# Tuning a nanobody against a Dyadobacter DUF4174 protein

The target is a DUF4174 domain-containing protein from Dyadobacter, and the sequence used here may represent just one domain of it.

Target sequence: MMIAIIAAESPRQVLLFYTNSGLEKQKSQMAILNARRKDIRERDIQVSQYSSTRNDLSEWKKWDVDSVNAFTFILVGRDGGEKLRSSEVVSAEKLFGLIDAMPMRKDEMRRNENNKPR

The binder is a nanobody, numbered sequentially along its chain rather than by an antibody scheme.

Starting nanobody: EVQLVESGGGVVQPGGSLRLSCVASRINFSRTDMAWYRQTPGNQRDWLATIFYNGVAVYADSVKGRFTVSRDNAKNTVYLQMNSLRPEDTALYYCRDLLRGYWGQGTLVTVSS

The two are predicted to dock like this:
């Protein structure tokens, strides 16, 4: 498939950074995401979690997240750009509403409508 | 190399209005999503609004209905119209390039009687 190798087909990412003091927020955030797995898959979202106490802090440095911050939620678009950064738990409605407003997501929804059977 | 310059901050009474501007240089502005954040001392920056390059805007609940983000691609400028201002809106306001992650230097808004 010629142009069908879409270089911008990187998944969307939700990155969760947390310390021990942020464990309740991290657990609440994962509960929200796990309750909406179908919606997560539909939007091609990969969820990654980074504890400050476990390992290499290279991802913290990459995203400029201070390791003293209890909880940080980052949404990354398909273009690699950081679309949202929040120190608070992000609701499913806010997450999906923000993604569905993105130009690339609107194009995807239009293509899916055109590709329906029949 | 990307430069974002915010302006329009100042002192205003509760219930007042301000319009902030952010002029961007050295980016493909017409293809770049932009956002507004604000910060109070001792706290992380709080997201307020995003405007995507197609002109669609989304807002944080705390400002929805009071703040309006817009863009003028011919001027490489994003705006934040702030109405019905409250003392808790006092903060340093930043714009952000959401592709490369650059921040402006901020413009101070003080809401006090």

The site combines a largely nonpolar helical patch, including target L98, A101, M102 and P103, with a strand and loop rich in charges: D79, E82, K83 and R85. The nanobody meets the patch mainly through CDR2, and the charged stretch through CDR1, CDR3 and its framework. Both chains have an L98, so watch which is meant.

All structures and outcomes here are computed predictions, untested by experiment. Each variant is built on the baseline, the best design so far, and compared with it.

## N28I/L98A

What happens with an isoleucine in CDR1 and a smaller side chain in CDR3? N28I/L98A is predicted to bind worse. Binder position 28 has no lasting contact with the target either way. Binder L98 forms a backbone-to-backbone hydrogen bond with target E82 and rests against target K83. Alanine keeps the bond but loses the K83 contact.

Elsewhere, binder F52 lets go of target L98, while binder Q44 gains a hydrogen bond to target T72. Lost packing is a plausible cause, though the two substitutions cannot be separated.

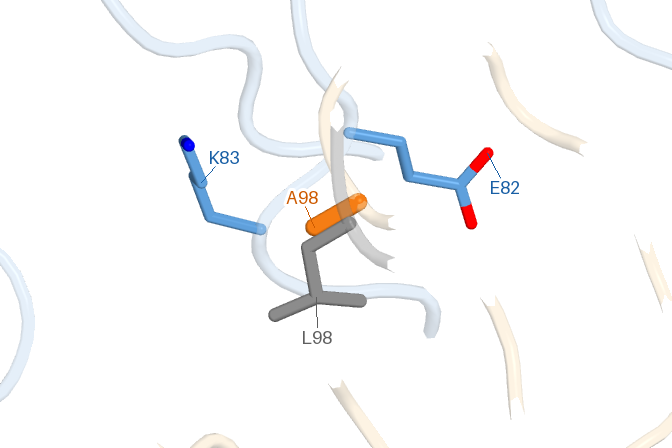
L98A beside target E82 and K83, with the old side chain in gray, the new one in orange and target residues in blue. Dashes in these pictures mark polar contacts in a single prediction; a bond that most other predictions lack is treated as absent in the text.

## L98I/L99R

How does CDR3 take an isoleucine and an arginine in place of its leucines? L98I/L99R is expected to hurt badly, and no reliable binding arrangement emerges. In the baseline, binder L98 touches target E82 and K83, and binder L99 lies against target D79. Arginine might seem a natural partner for that aspartate, but either its length or isoleucine's branching near the backbone could disturb the loop.

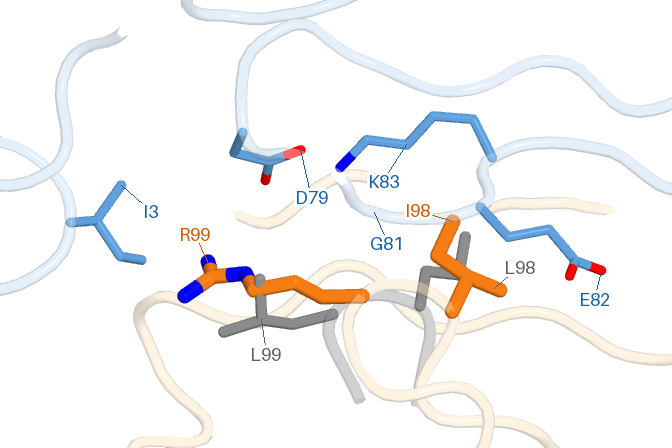
L98I/L99R with target I3, D79, G81, E82 and K83.

## D33N/Y53R

What if CDR1 loses a negative charge and CDR2 gains a positive one? D33N/Y53R is predicted to bind far worse, leaving the nanobody's placement uncertain. Binder D33 sits near the like-charged target D79 but also forms a salt bridge with target K83, and asparagine would give up the attraction along with the repulsion. Arginine, meanwhile, removes the binder Y53 ring that lies against target P103. Either loss could matter.

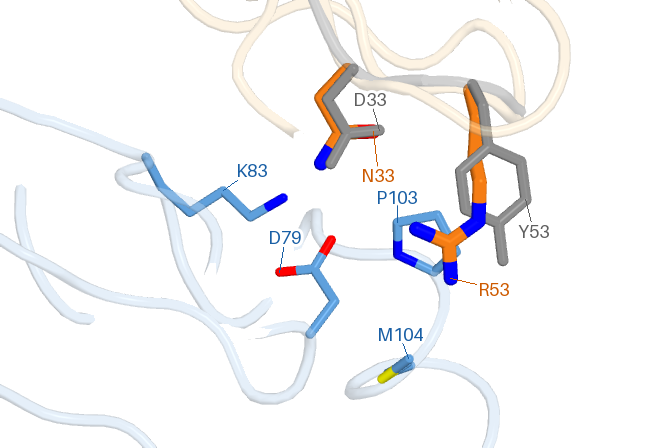
D33N/Y53R laid onto the baseline pose, with target D79, K83, P103 and M104.

## V58W

What does a large aromatic do at binder position 58? V58W is predicted to diminish binding sharply, and the complex cannot be modelled with confidence. The original CDR2 valine nestles against target L98 on the helix. Tryptophan is also hydrophobic but much bulkier, so a likely explanation is that it lacks room.

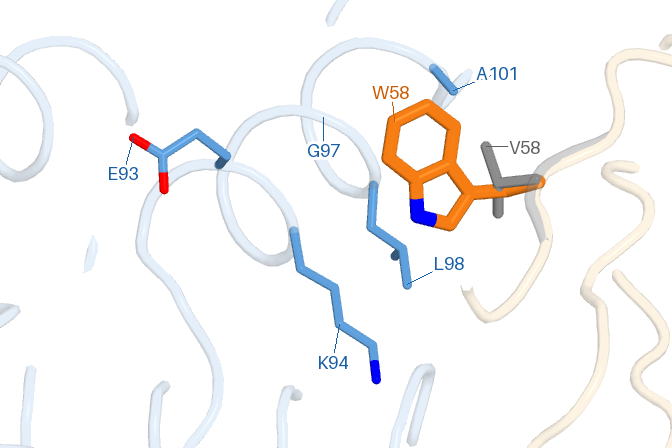
V58W laid onto the baseline pose, with target E93, K94, G97, L98 and A101.

## L98D

How does an acid fare in CDR3, next to a target lysine? L98D is expected to hurt a great deal, with no trustworthy pose to inspect. Aspartate could in principle pair with target K83, but it would also bring a negative charge close to target E82. The original leucine probably suits this spot because it covers the nonpolar stem of K83.

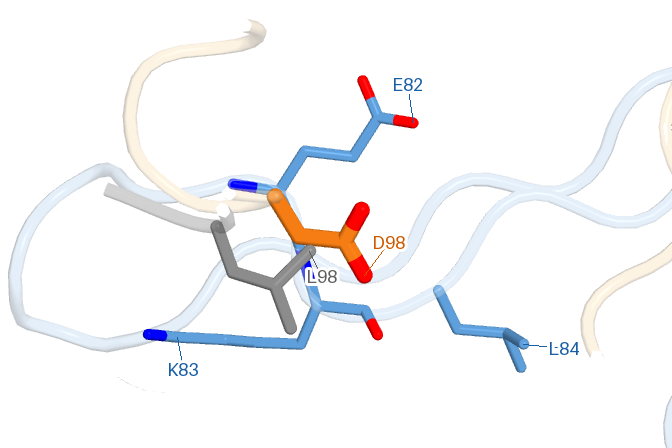
L98D laid onto the baseline pose, with target E82, K83 and L84.

## D33W

What about trading the CDR1 aspartate for tryptophan? D33W is predicted to bind much worse, and the nanobody finds no convincing position. The substitution removes the salt bridge to target K83 and adds a large ring system. As with the variant containing D33N, this suggests that the bridge is worth the nearby repulsion from target D79, although crowding could also contribute here.

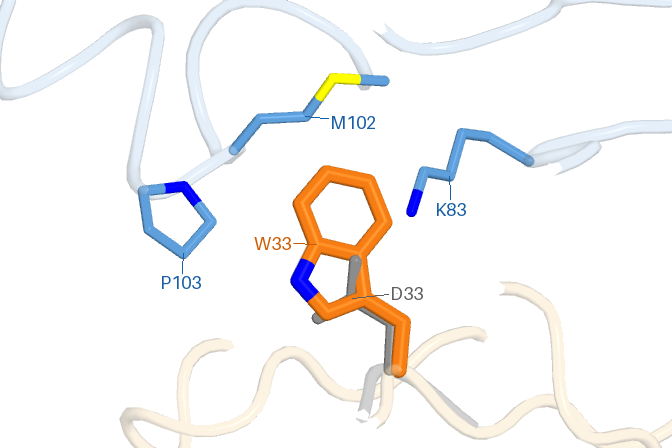
D33W laid onto the baseline pose, with target K83, M102 and P103.

## L98P/L99I

What do proline and isoleucine make of the CDR3 contacts? L98P/L99I is predicted to diminish binding. The nanobody shifts, and neither new residue holds on to the target, so the leucines' contacts with target D79, E82 and K83 disappear. Binder W47 also parts from target L98. Proline restricts the backbone and has no amide hydrogen to donate, which may unsettle the pairing with E82, but L99I could share the responsibility.

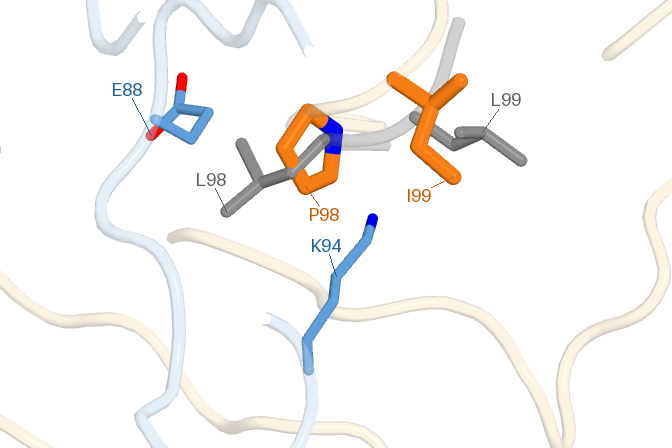
L98P/L99I with target E88 and K94, the old binder laid onto the new pose.

## V56T/L98I

What comes of two swaps that preserve side-chain size? V56T/L98I is expected to hurt severely, yielding no dependable model of the complex. Threonine puts a hydroxyl where binder V56 meets the methyl group of target A101, and isoleucine reshapes the residue that lies against target E82 and K83. Both variants containing L98I fare very poorly, which casts suspicion on it without isolating it.

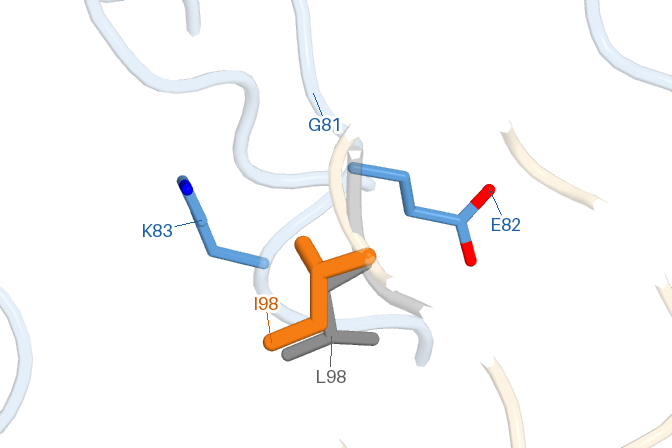
L98I with target G81, E82 and K83.

## Y53K/L98Q

How do long, polar side chains do at binder positions 53 and 98? Y53K/L98Q is predicted to bind worse. Lysine still leans on target P103, as tyrosine does. Glutamine keeps the backbone pairing with target E82 and adds a hydrogen bond to that residue's backbone, but loses the packing against target K83. The added bond apparently cannot make up for the missing leucine, the missing aromatic ring, or both.

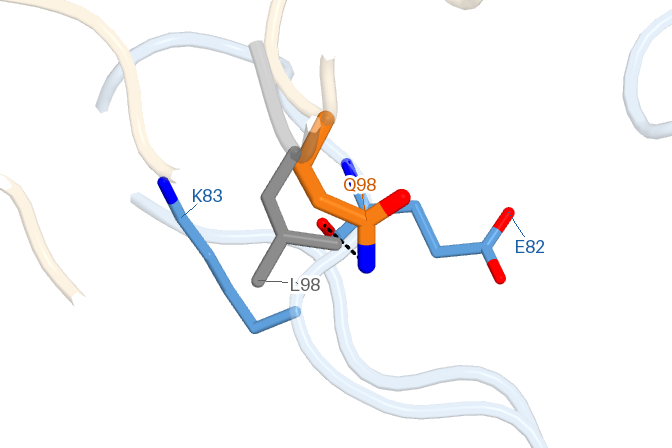
L98Q with target E82 and K83.

## F52W

What does a larger ring do at binder position 52? F52W is predicted to boost binding. The CDR2 phenylalanine lies across target L98, A101, M102 and P103. Tryptophan keeps all of these contacts and also reaches target K83, so the gain plausibly comes from covering more of the surface between helix and strand. F52W is carried forward as the new baseline.

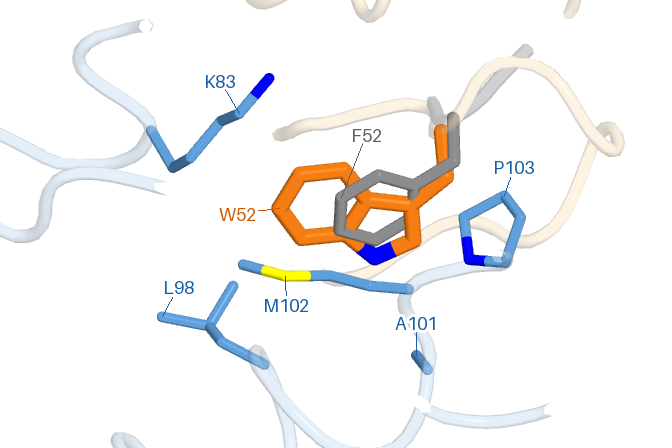
F52W with target K83, L98, A101, M102 and P103.

## Y59W/L99I

What follows from a bigger aromatic in CDR2 and a leucine isomer in CDR3? Y59W/L99I is predicted to bind far worse, with no well-defined pose. Binder Y59 has no persistent target contact in the baseline, so any effect there may be indirect. Isoleucine could alter how binder position 99 fits against target D79, but the contacts do not settle which substitution matters.

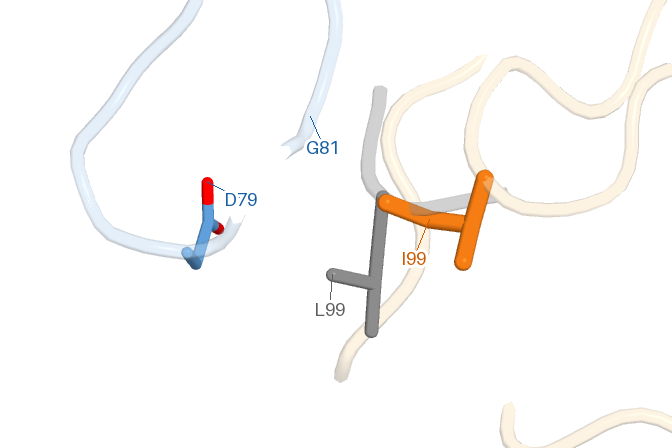
L99I with target D79 and G81.

## W52Y/V56K

How does CDR2 fare with a tyrosine and a lysine? W52Y/V56K is expected to help. Tyrosine gives up tryptophan's contacts with the target K83 and L98 side chains, but stays against A101, M102 and P103 and forms a hydrogen bond to the backbone of target L98.

Binder V56 only grazes target A101 and K106 in the baseline, whereas the new lysine lies against K106. Their like charges are close, a cost that contact between their carbon chains may offset. The pair becomes the baseline, though this comparison cannot divide the credit between them.

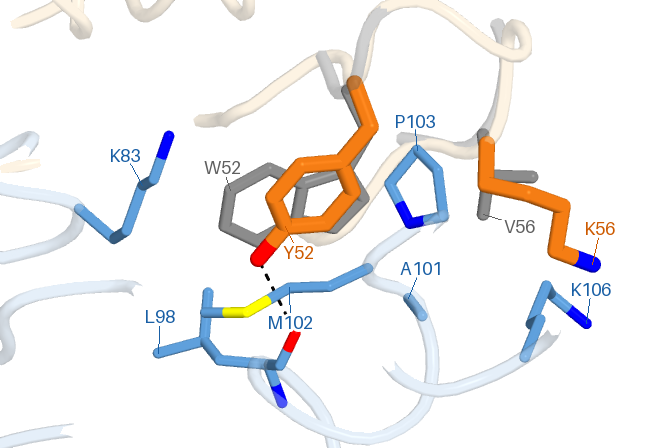
W52Y/V56K with target K83, L98, A101, M102, P103 and K106.

## N28L/Y52F

What if phenylalanine returns to CDR2 alongside a leucine in CDR1? N28L/Y52F is predicted to diminish binding greatly. Binder position 28 again makes no sustained contact. Phenylalanine touches target L98, A101, M102 and P103, but has no hydroxyl to bond with the L98 backbone. That is the likelier cause, although an indirect effect of N28L remains possible.

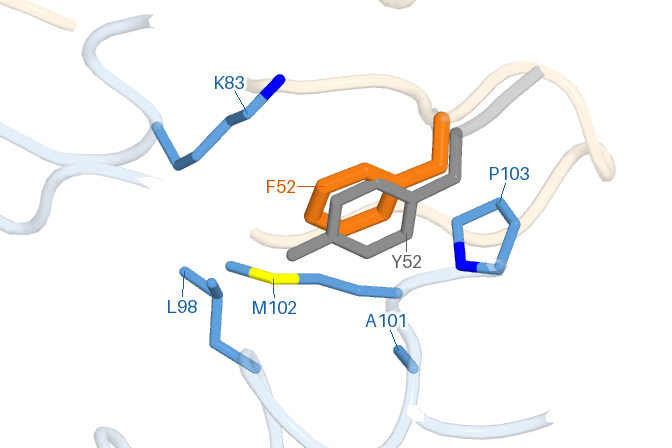
Y52F with target K83, L98, A101, M102 and P103.

## L98E/L99S

How does CDR3 respond when both leucines turn polar? L98E/L99S is expected to hurt considerably, and no credible complex results. Glutamate would place an acid near target E82, much as L98D does, while serine offers little surface to set against target D79. The result fits a preference for leucines here, without showing which one matters more.

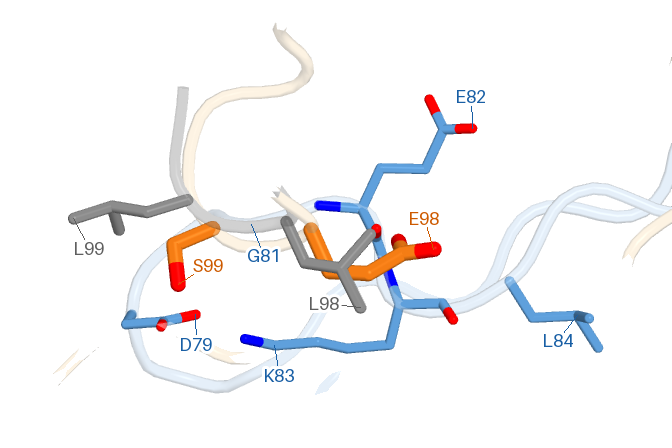
L98E/L99S laid onto the baseline pose, with target D79, G81, E82, K83 and L84.

## Y52F/V58I

What happens when binder position 52 loses a hydroxyl and position 58 gains a carbon? Y52F/V58I is predicted to bind much worse, and its pose is too uncertain to read. Both substitutions affect the grip on target L98: phenylalanine cannot make the hydrogen bond to its backbone, and isoleucine enlarges the valine beside it. With Y52F present, this says little about V58I itself.

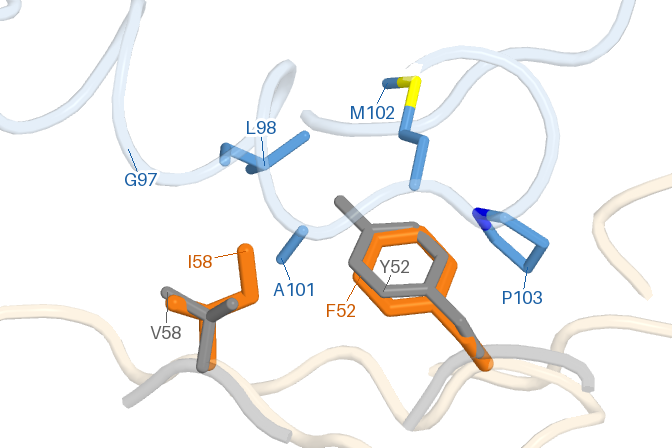
Y52F/V58I with target G97, L98, A101, M102 and P103.

## Y52F

What does removing the tyrosine hydroxyl do by itself? Y52F is predicted to diminish binding steeply. The ring still covers target A101, M102 and P103 and now touches target L98, but the hydrogen bond to that residue's backbone is gone. Target K94 gains a hydrogen bond from the backbone of binder Y59 and a salt bridge with binder D61, apparently without compensating.

This isolates the hydroxyl as important with binder K56 present, probably through its hydrogen bond. Its loss could also account for the results of N28L/Y52F and Y52F/V58I.

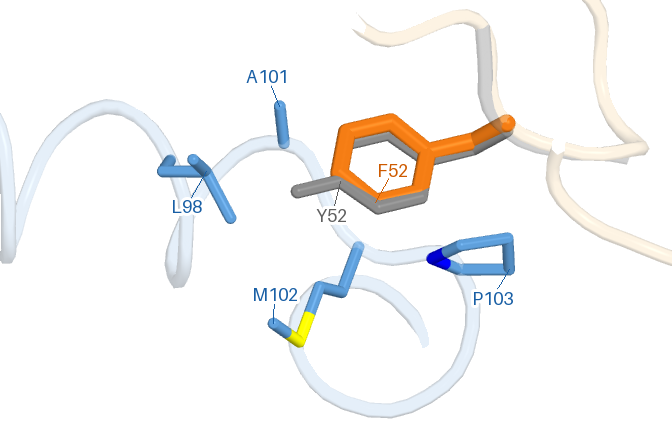
Y52F with target L98, A101, M102 and P103.

## The best design

The W52Y/V56K variant is the best overall, differing from the starting nanobody by F52Y/V56K. It is predicted to bind far better than the start, and its interface is modelled with confidence.

Final nanobody: EVQLVESGGGVVQPGGSLRLSCVASRINFSRTDMAWYRQTPGNQRDWLATIYYNGKAVYADSVKGRFTVSRDNAKNTVYLQMNSLRPEDTALYYCRDLLRGYWGQGTLVTVSS

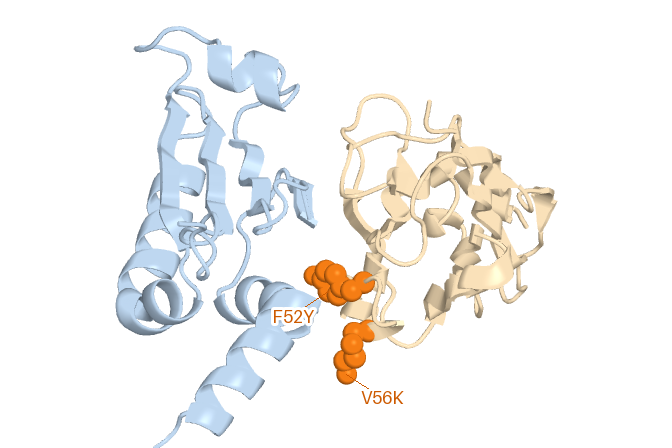
The whole final complex, with the target in pale blue, the binder in pale orange and the side chains that differ from the start as orange spheres.

## What this target wants from a binder

On the helical patch, the predictions favor an aromatic at binder position 52 that offers more than phenylalanine does. Tryptophan adds reach, while tyrosine adds a hydrogen bond to the target L98 backbone and does best, paired with binder K56. Lysine's own contribution is unresolved. Binder Y53 and N54 rest on target P103, and binder V58 suits target L98 far better than tryptophan does.

Along the charged stretch, the predictions favor keeping binder D33 for its salt bridge to target K83, and leucines at binder positions 98 and 99. Every variant that replaces binder L98 is predicted to bind worse, though only L98D is tried alone.

Other contacts persist without being tested by substitution. Binder R96 pairs with target E82, binder Y37 bonds to the target R85 backbone, binder Q44 bonds to target N69, and binder W47 lies against target L84 and L98.

The predictions argue against tryptophan at binder positions 33 and 58, an acid at 98, and removing the Y52 hydroxyl once K56 is in place.